The starting design is a 74-residue helical minibinder, and its target is a nucleotidyltransferase domain-containing protein. All structures and binding changes described here are computed, not measured in a laboratory.

Target sequence: MIEQRFKLDKREKQKIRGILKEAIATIEEVEFAYIYGSFQEDCGFHDIDVAVYLSQTDDADPLKYELSLASMLERRIRFPVDVRVLSYNHAPNSFRYEVTRGEVVFSRNEELRFGFVERTWREYLDYKPVAEYILQELVDAT

Starting binder sequence: MDKEIILKAMELLKNASPEEQDSFFSHLVMVKNNDDLDDEVFEAYIKSKMSDEMADALMKLKDIMKKLREEERQ

The predicted pose of the binder on its target:
Amino acid sequence: MIEQRFKLDKREKQKIRGILKEAIATIEEVEFAYIYGSFQEDCGFHDIDVAVYLSQTDDADPLKYELSLASMLERRIRFPVDVRVLSYNHAPNSFRYEVTRGEVVFSRNEELRFGFVERTWREYLDYKPVAEYILQELVDAT
Amino acid sequence: MDKEIILKAMELLKNASPEEQDSFFSHLVMVKNNDDLDDEVFEAYIKSKMSDEMADALMKLKDIMKKLREEERQ
Repeated sequence: MIEQRFKLDKREKQKIRGILKEAIATIEEVEFAYIYGSFQEDCGFHDIDVAVYLSQTDDADPLKYELSLASMLERRIRFPVDVRVLSYNHAPNSFRYEVTRGEVVFSRNEELRFGFVERTWREYLDYKPVAEYILQELVDAT
Repeated sequence: MDKEIILKAMELLKNASPEEQDSFFSHLVMVKNNDDLDDEVFEAYIKSKMSDEMADALMKLKDIMKKLREEERQ
């Protein structure tokens, strides 16, 4: 089986982002969502990686939900979609870090999203030397 | 002007408690690596985490980083 790779221009990708945003906005339990992975890159992609944060995610196995949502989004945008649920309990820290470096496609709760990013990055990075490097870099650039 | 803003932020950090330094550092890293942080919403968020003076300094650094990112795209 040959795996299909898609290559789209900026306008086509922006249309897809709009469709995703509208579709996800109708799902009341989604607080925010990211696009990550190769869709963001110019080299092409096999599927569109979407991560969602749910208002209630504490104990259920998310696989069934992920497959159902992926199927719904795939029908709307006509490209393969992979959905992952973001949660502190079920998503590894390195994965959460990768996702939060991606693109926000939807948010209904920005304070919650900022807290998620802050906690994820605080747990993943030794941020003191990173921050000190940033400050020195700013001095050098100005 | 911009360098003076950066040096002022470094002076504020020097005099801040370890807890305020930690908060400033973690949010500085967020700002450096995210250009999708709405100014009004983010400012309100960080003012719950640090003093107004520290938050104001961070928002000025955010503006400088935004300008530098725009220059790099040229």

The binder's second helix lies across a largely helical surface. Its Phe25, Leu28 and Val29 cover a patch formed by the target's Trp121, Tyr127, Lys128, Val130, Ala131, Ile134 and Leu135. To one side, binder Met30, Leu37, Val41, Phe42 and Tyr45 gather around target Phe114. To the other, the first and fourth helices meet the end of the target chain, from Leu138 to Thr142. Throughout, residues numbered up to 74 are the binder's, and higher numbers are the target's.

The first round makes the edit Asp22Ala in the binder's second helix, which is predicted to strengthen binding. The aspartate only grazes target Arg122 and Tyr127, and the alanine only grazes Tyr127, so direct contacts explain little. Nearby, Ser26 gains a hydrogen bond to target Glu118 as His27 and Tyr45 lose theirs. Alanine suits a helix better than aspartate, which may account for the gain. This variant becomes the working design, the base and benchmark for the next edits.

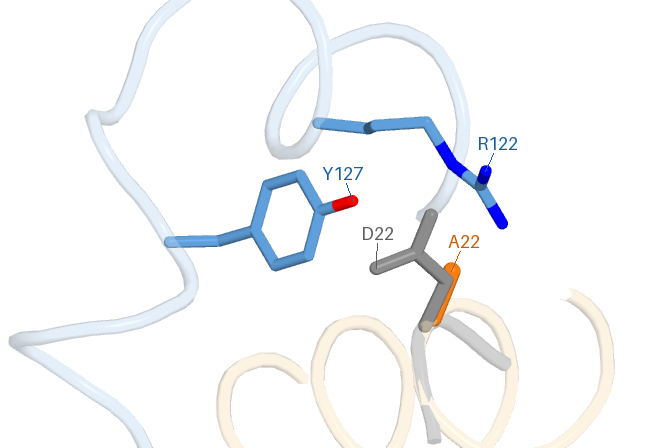
Asp22Ala, with the old side chain in gray, the new one in orange, and target Arg122 and Tyr127 in blue. Here and below, any dashes link polar atoms that lie close in one sampled model; a bond that most other predictions lack is treated as absent in the text.

If Phe25Leu, Phe42Asp, Ile64Leu and Met65Trp are tested together, they should come out far behind the working design. The variant cannot be placed reliably on the target. Plausibly, removing the Phe25 ring from Tyr127 and putting a charge where Phe42 meets Phe114 damages both hydrophobic patches, though the fourth-helix edits near Leu138 may also contribute.

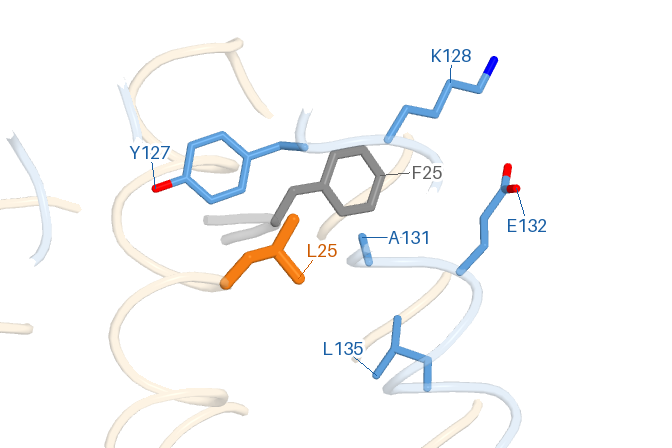
Phe25Leu with target Tyr127, Lys128 and Ala131.

With Asp2Ser and Asn33Asp, predicted affinity is much lower than that of the working design. Asp2 normally rests on target Thr142 and Asn33 on Trp121, but no dependable arrangement emerges for the variant. A negative charge beside the tryptophan ring may be costly, although this round cannot separate the two edits.

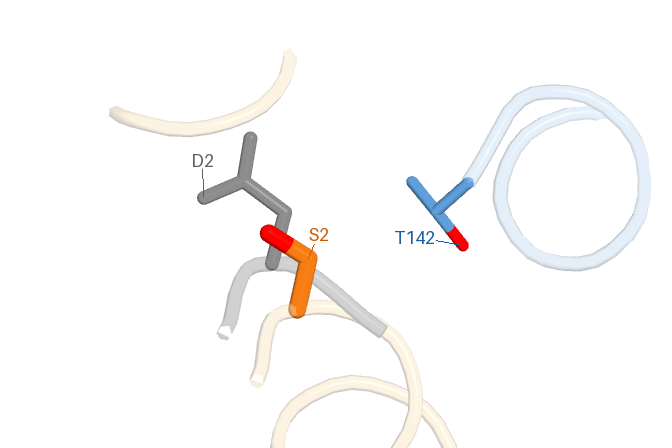
Asp2Ser with target Thr142.

Pairing Lys3Arg with Ser26Val is computed to be favorable. Where the lysine simply leans on target Val139 and Thr142, the arginine hydrogen-bonds to their backbone. Valine gives up the serine's hydrogen bond to Glu118 but stays against Glu118, Arg122 and Tyr127, whose carbon-rich portions may suit a nonpolar neighbor. Binder Glu19 also gains a salt bridge to Arg122. Both edits enter the working design.

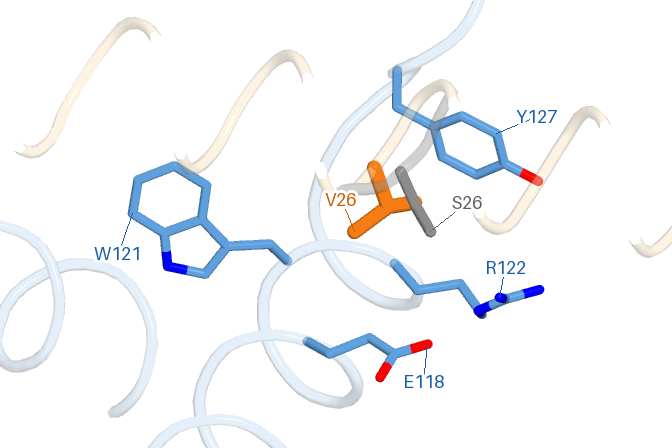
Ser26Val with target Glu118, Trp121, Arg122 and Tyr127.

Per the model, Phe25Gln with Asn33Val probably impairs recognition severely. Glutamine keeps the phenylalanine's contact with target Ala131 but lets go of Tyr127 and Lys128, while position 33 moves from Trp121 to Arg101. The lost aromatic packing is a likely cause, though not an isolated one.

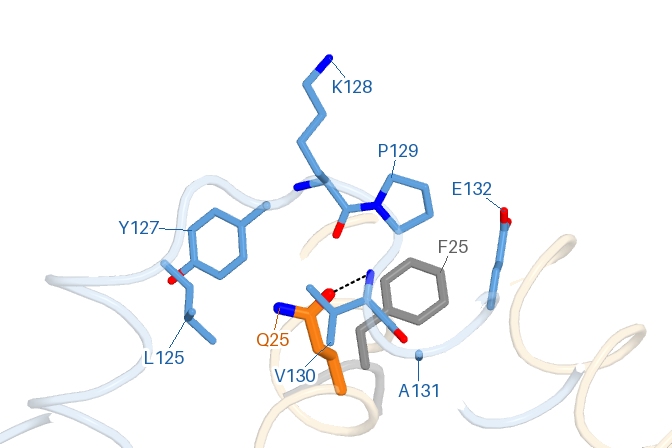
Phe25Gln with target Tyr127, Lys128 and Ala131.

Combining Arg3Ser, Leu13Trp, Val29Ile and Lys32Leu greatly weakens predicted binding. Position 3 loses its hydrogen bonds, and position 32 its salt bridge to target Glu137. Leu13 hardly reaches the target, whereas tryptophan spreads over Tyr127, Lys128, Ala131, Glu132 and Leu135. The binder shifts, perhaps to accommodate that bulk, and Ile29 retains only Trp121 among the valine's partners.

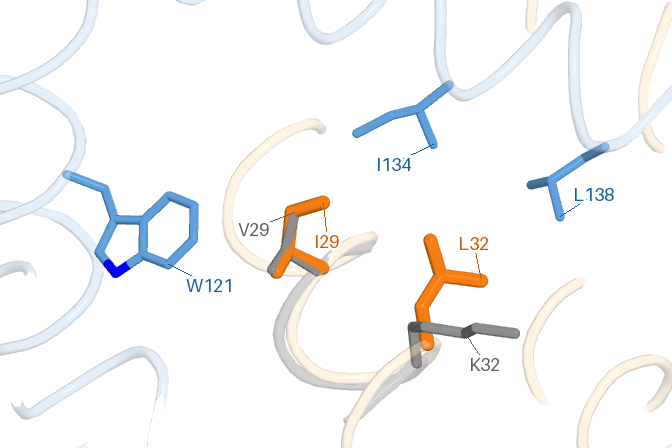
Val29Ile and Lys32Leu with target Trp121, Ile134 and Leu138, the old binder overlaid on the new pose.

A variant carrying Asp2Ser, Phe25Glu, Asp36Ile and Met65Val is expected to trail the working design by a wide margin. Glu25 hydrogen-bonds to the backbone of target Val130 and Ala131, and Ile36 reaches from its loop to Phe114, but Val26 parts from Arg122 and Tyr127. New contacts need not mean improvement: burying a carboxylate in place of a phenyl ring may cost more than they return.

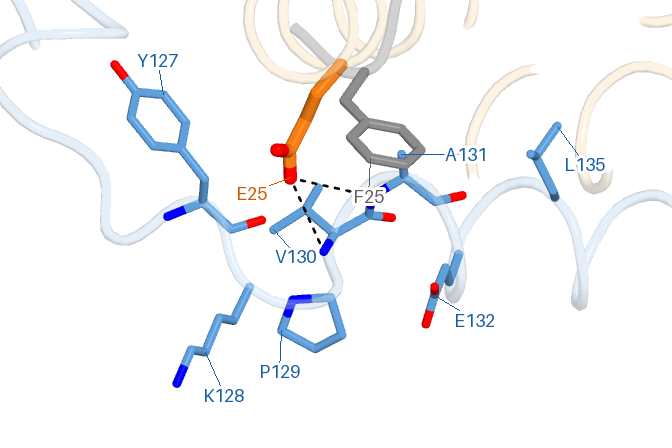
Phe25Glu with target Tyr127, Val130 and Ala131.

For Val26Ile with His27Leu, modelled affinity seems about the same. Isoleucine meets the same target residues as valine. Leucine cannot keep the histidine's hydrogen bond to Glu118, but binder Ser23 now bonds to Glu118 and Arg122, possibly compensating. Neither edit is kept.

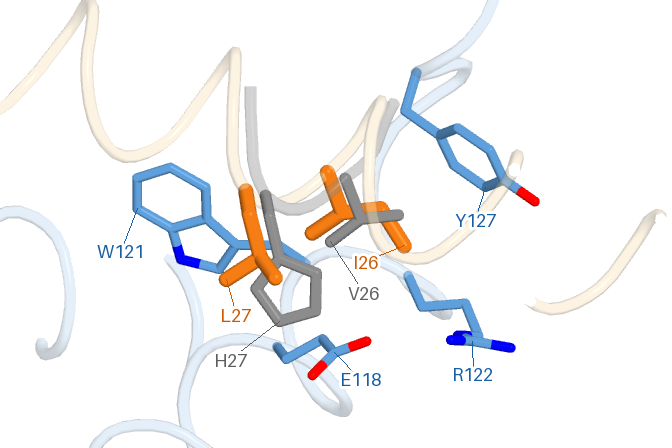
Val26Ile and His27Leu with target Glu118, Arg122 and Tyr127.

Val29Trp, made alone, is predicted to be strongly unfavorable. Valine sits at the center of the interface among target Trp121, Val130 and Ala131, and with tryptophan the binder finds no convincing position. The double ring is probably too large for that space.

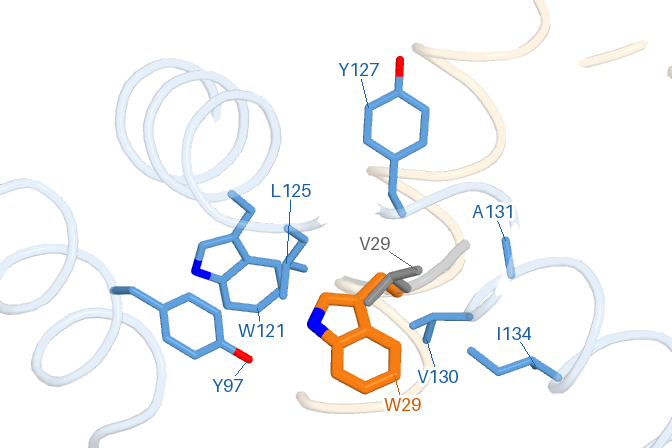
Val29Trp with target Trp121, Val130, Ala131 and Ile134.

According to the model, Val26Asn with Leu28Phe probably harms recognition badly. The complex is too uncertain for new contacts to be read. Asparagine may fit poorly where valine lies against target Glu118, Arg122 and Tyr127, or phenylalanine may overfill the leucine's place against Ala131, Ile134 and Leu135.

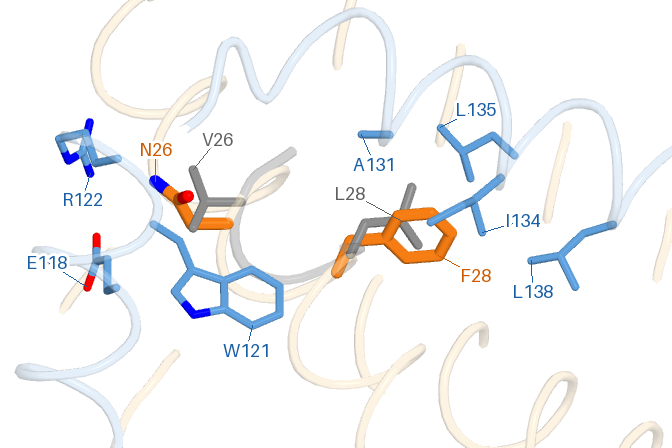
Val26Asn and Leu28Phe with target Glu118, Arg122, Ala131, Ile134 and Leu135.

Together, Ile6Val, Val29Ile, Met30Tyr and Val41Pro strengthen predicted binding. Ile29 keeps the valine's partners and adds target Leu125, Tyr127 and Ile134, suggesting room for one more carbon. Its earlier poor showing may therefore reflect the edits that accompanied it. Tyr30 retains the methionine's contacts with Val117 and Trp121, leaves Glu118, and gains Phe114 and a hydrogen bond to Arg113. Val6 and Pro41 each touch less than before, releasing Thr142 and Phe114 respectively. No single edit can claim the gain, and all four join the working design.

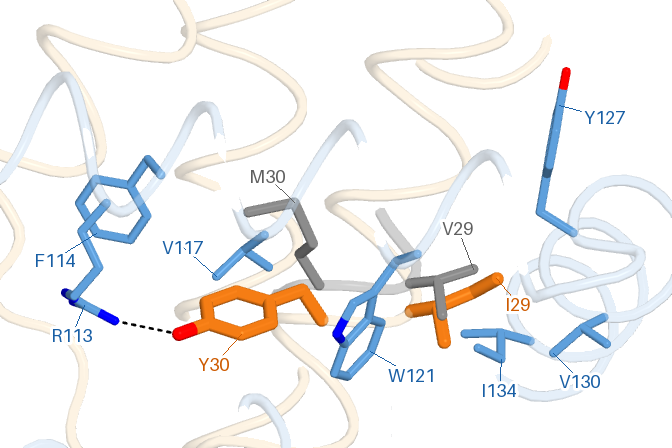
Val29Ile and Met30Tyr with target Arg113, Phe114, Trp121, Tyr127 and Ile134.

If the loop edits Asn34Phe and Leu37Ile are tested, they should come out about level with this new working design. Phenylalanine settles against target Arg101 and Trp121, where asparagine only brushes the latter, and isoleucine takes over the leucine's contact with Phe114. The added packing brings no evident benefit, and the pair is set aside.

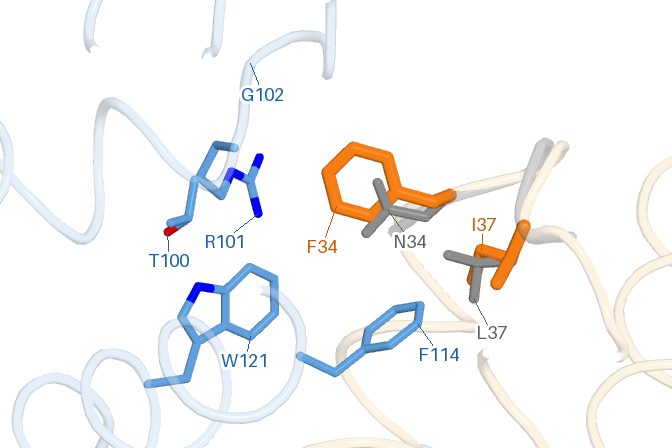
Asn34Phe and Leu37Ile with target Arg101, Phe114 and Trp121.

The variant with Glu19Asp and Phe25Tyr appears to have much the same computed affinity as the working design. The shorter acid still forms the salt bridge to target Arg122, and tyrosine preserves the ring's packing against Tyr127, Lys128 and Ala131. Neither is adopted.

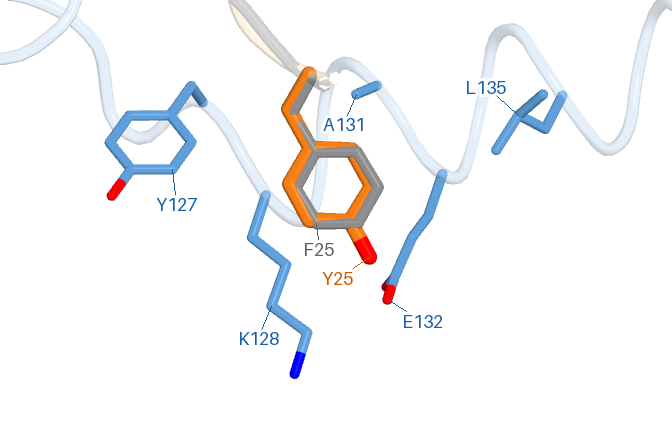
Phe25Tyr with target Tyr127, Lys128 and Ala131.

Phe25Tyr by itself has essentially no predicted effect and is not kept. Its partners are again unchanged, which suggests that the ring does the work and the hydroxyl is merely tolerated.

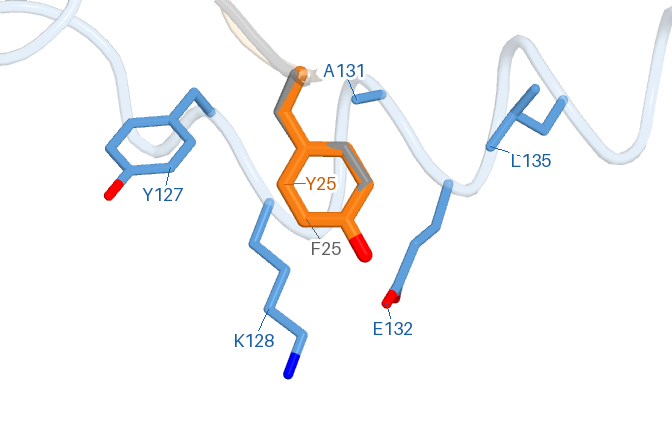
Phe25Tyr with target Tyr127, Lys128, Ala131, Glu132 and Leu135.

Per the model, Met10Val with Phe25Tyr probably leaves recognition intact. Tyrosine behaves as before, while the shorter valine in the first helix loses the methionine's contact with target Leu135. That contact thus looks dispensable. The working design stands.

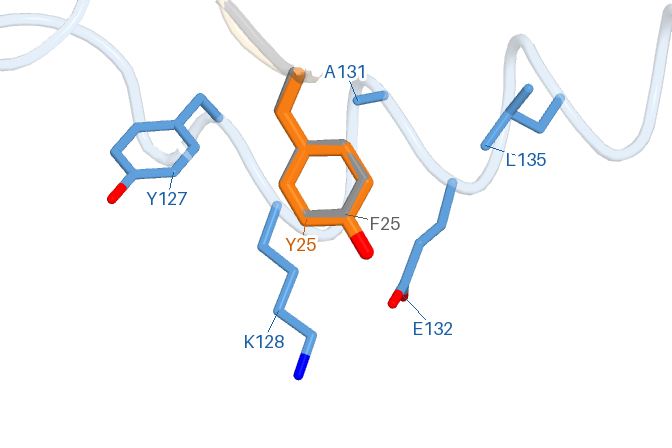
Phe25Tyr beside target Tyr127, Ala131 and Leu135.

Introducing Asp2Ser, Ala22Leu, Leu28Val and Lys32Met leaves predicted binding about as it is, and none is carried forward. Each new side chain keeps its predecessor's packing partners, although Met32, still against target Ile134, cannot form the salt bridge to Glu137. That bridge seems optional here. The tolerance of Asp2Ser also points toward Asn33Asp as the trouble in their earlier pairing, though the surrounding sequence has since changed.

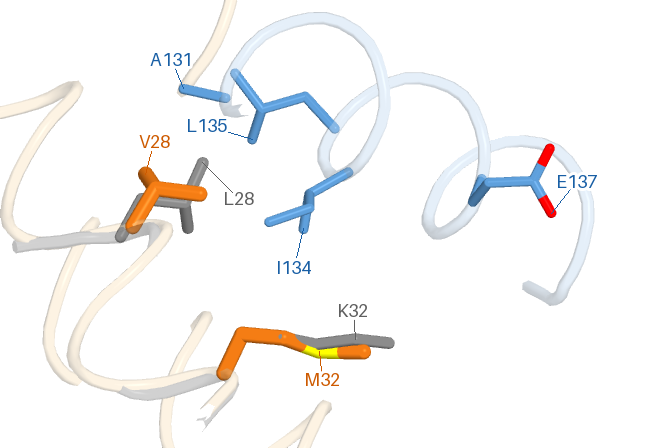
Leu28Val and Lys32Met with target Ala131, Ile134, Leu135 and Glu137.

Tested together, Arg3Phe, Leu13Arg, Val26Phe and Leu37Ala would be expected to fall far behind the working design. Phe3 cannot make the arginine's hydrogen bonds, Ala37 no longer reaches target Phe114, and position 13 stays at the fringe. Phe26 leaves Tyr127 and extends over Val117 and Trp121. Both lost contacts and crowding at position 26 could contribute.

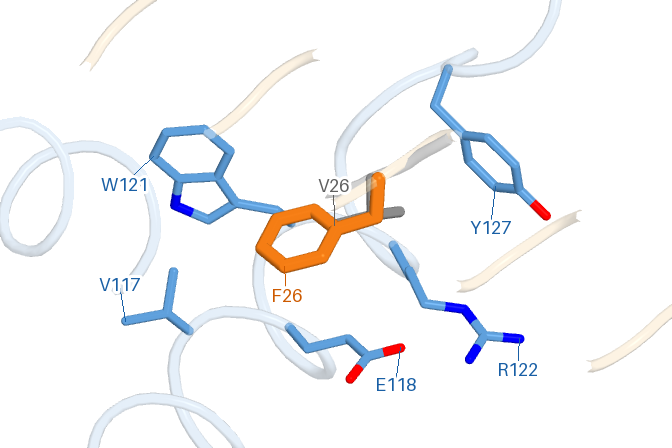
Val26Phe with target Val117, Glu118, Trp121, Arg122 and Tyr127.

With Asn34Phe alone, modelled affinity is seemingly unchanged. The ring again gains packing against target Arg101 and Trp121, but Tyr30 loses its bond to Arg113, Leu37 its contact with Phe114, and Ala22 its contact with Arg122. Gains and losses may cancel, and the edit is left out.

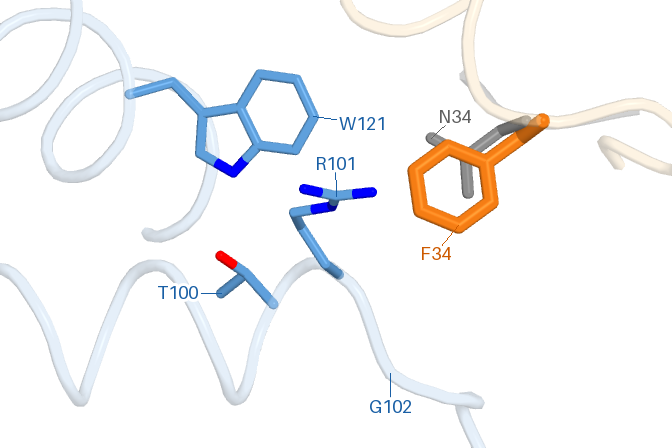
Asn34Phe with target Arg101 and Trp121.

Val6Tyr with Val26Tyr is computed to be highly unfavorable. Tyr26 abandons target Tyr127 and spreads onto Val117 and Trp121, just as phenylalanine does. Tyr6 trades Leu138 for Leu135, and nearby Arg3 loses its hold on Val139 and Thr142. Either ring may be too bulky for a site that accommodates valine.

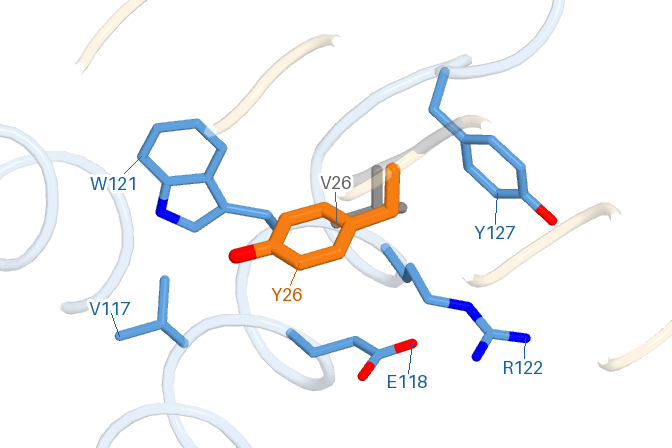
Val26Tyr with target Val117, Glu118, Trp121, Arg122 and Tyr127.

The best design overall carries Lys3Arg, Ile6Val, Asp22Ala, Ser26Val, Val29Ile, Met30Tyr and Val41Pro. It is predicted to bind far better than the starting design, and its interface is modelled with confidence.

Final binder sequence: MDREIVLKAMELLKNASPEEQASFFVHLIYVKNNDDLDDEPFEAYIKSKMSDEMADALMKLKDIMKKLREEERQ

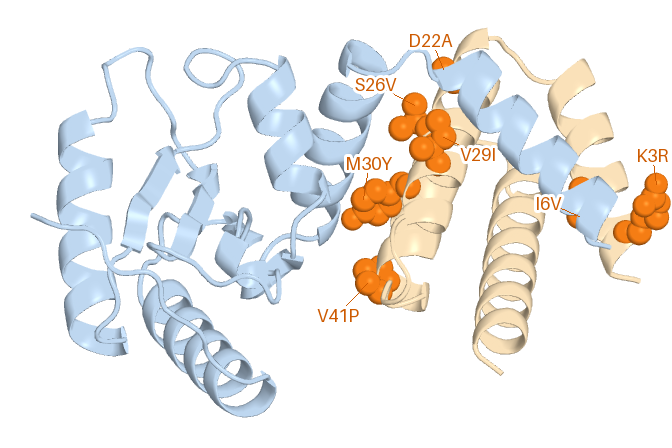
The whole final complex, with the target in pale blue, the binder in pale orange, and side chains that differ from the start as orange spheres.

Against this target, the predictions favor a closely fitted, mostly nonpolar face on the binder's second helix. That means phenylalanine or tyrosine at position 25 and valine or isoleucine at 26, both against target Tyr127, with leucine or valine at 28 and alanine or leucine at 22. The best combination also has isoleucine at 29, among target Trp121, Val130 and Ile134, and tyrosine at 30, reaching Arg113 and Phe114. On the flanks, the favored designs keep arginine at 3 for the backbone at the target's chain end, a compact aliphatic residue at 6, and hydrophobic residues at 37 and 42 around Phe114.

The predictions argue most directly against tryptophan at 29. With less certainty, because these edits come in groups, they also disfavor aromatic rings at 6, 26 or 28, asparagine at 26, loss of the ring at 25, and replacement of Asn33 with aspartate or valine. Extra packing at the rim, as at position 34, brings no predicted gain, so matching side-chain size to the central patch appears to matter more than adding contacts.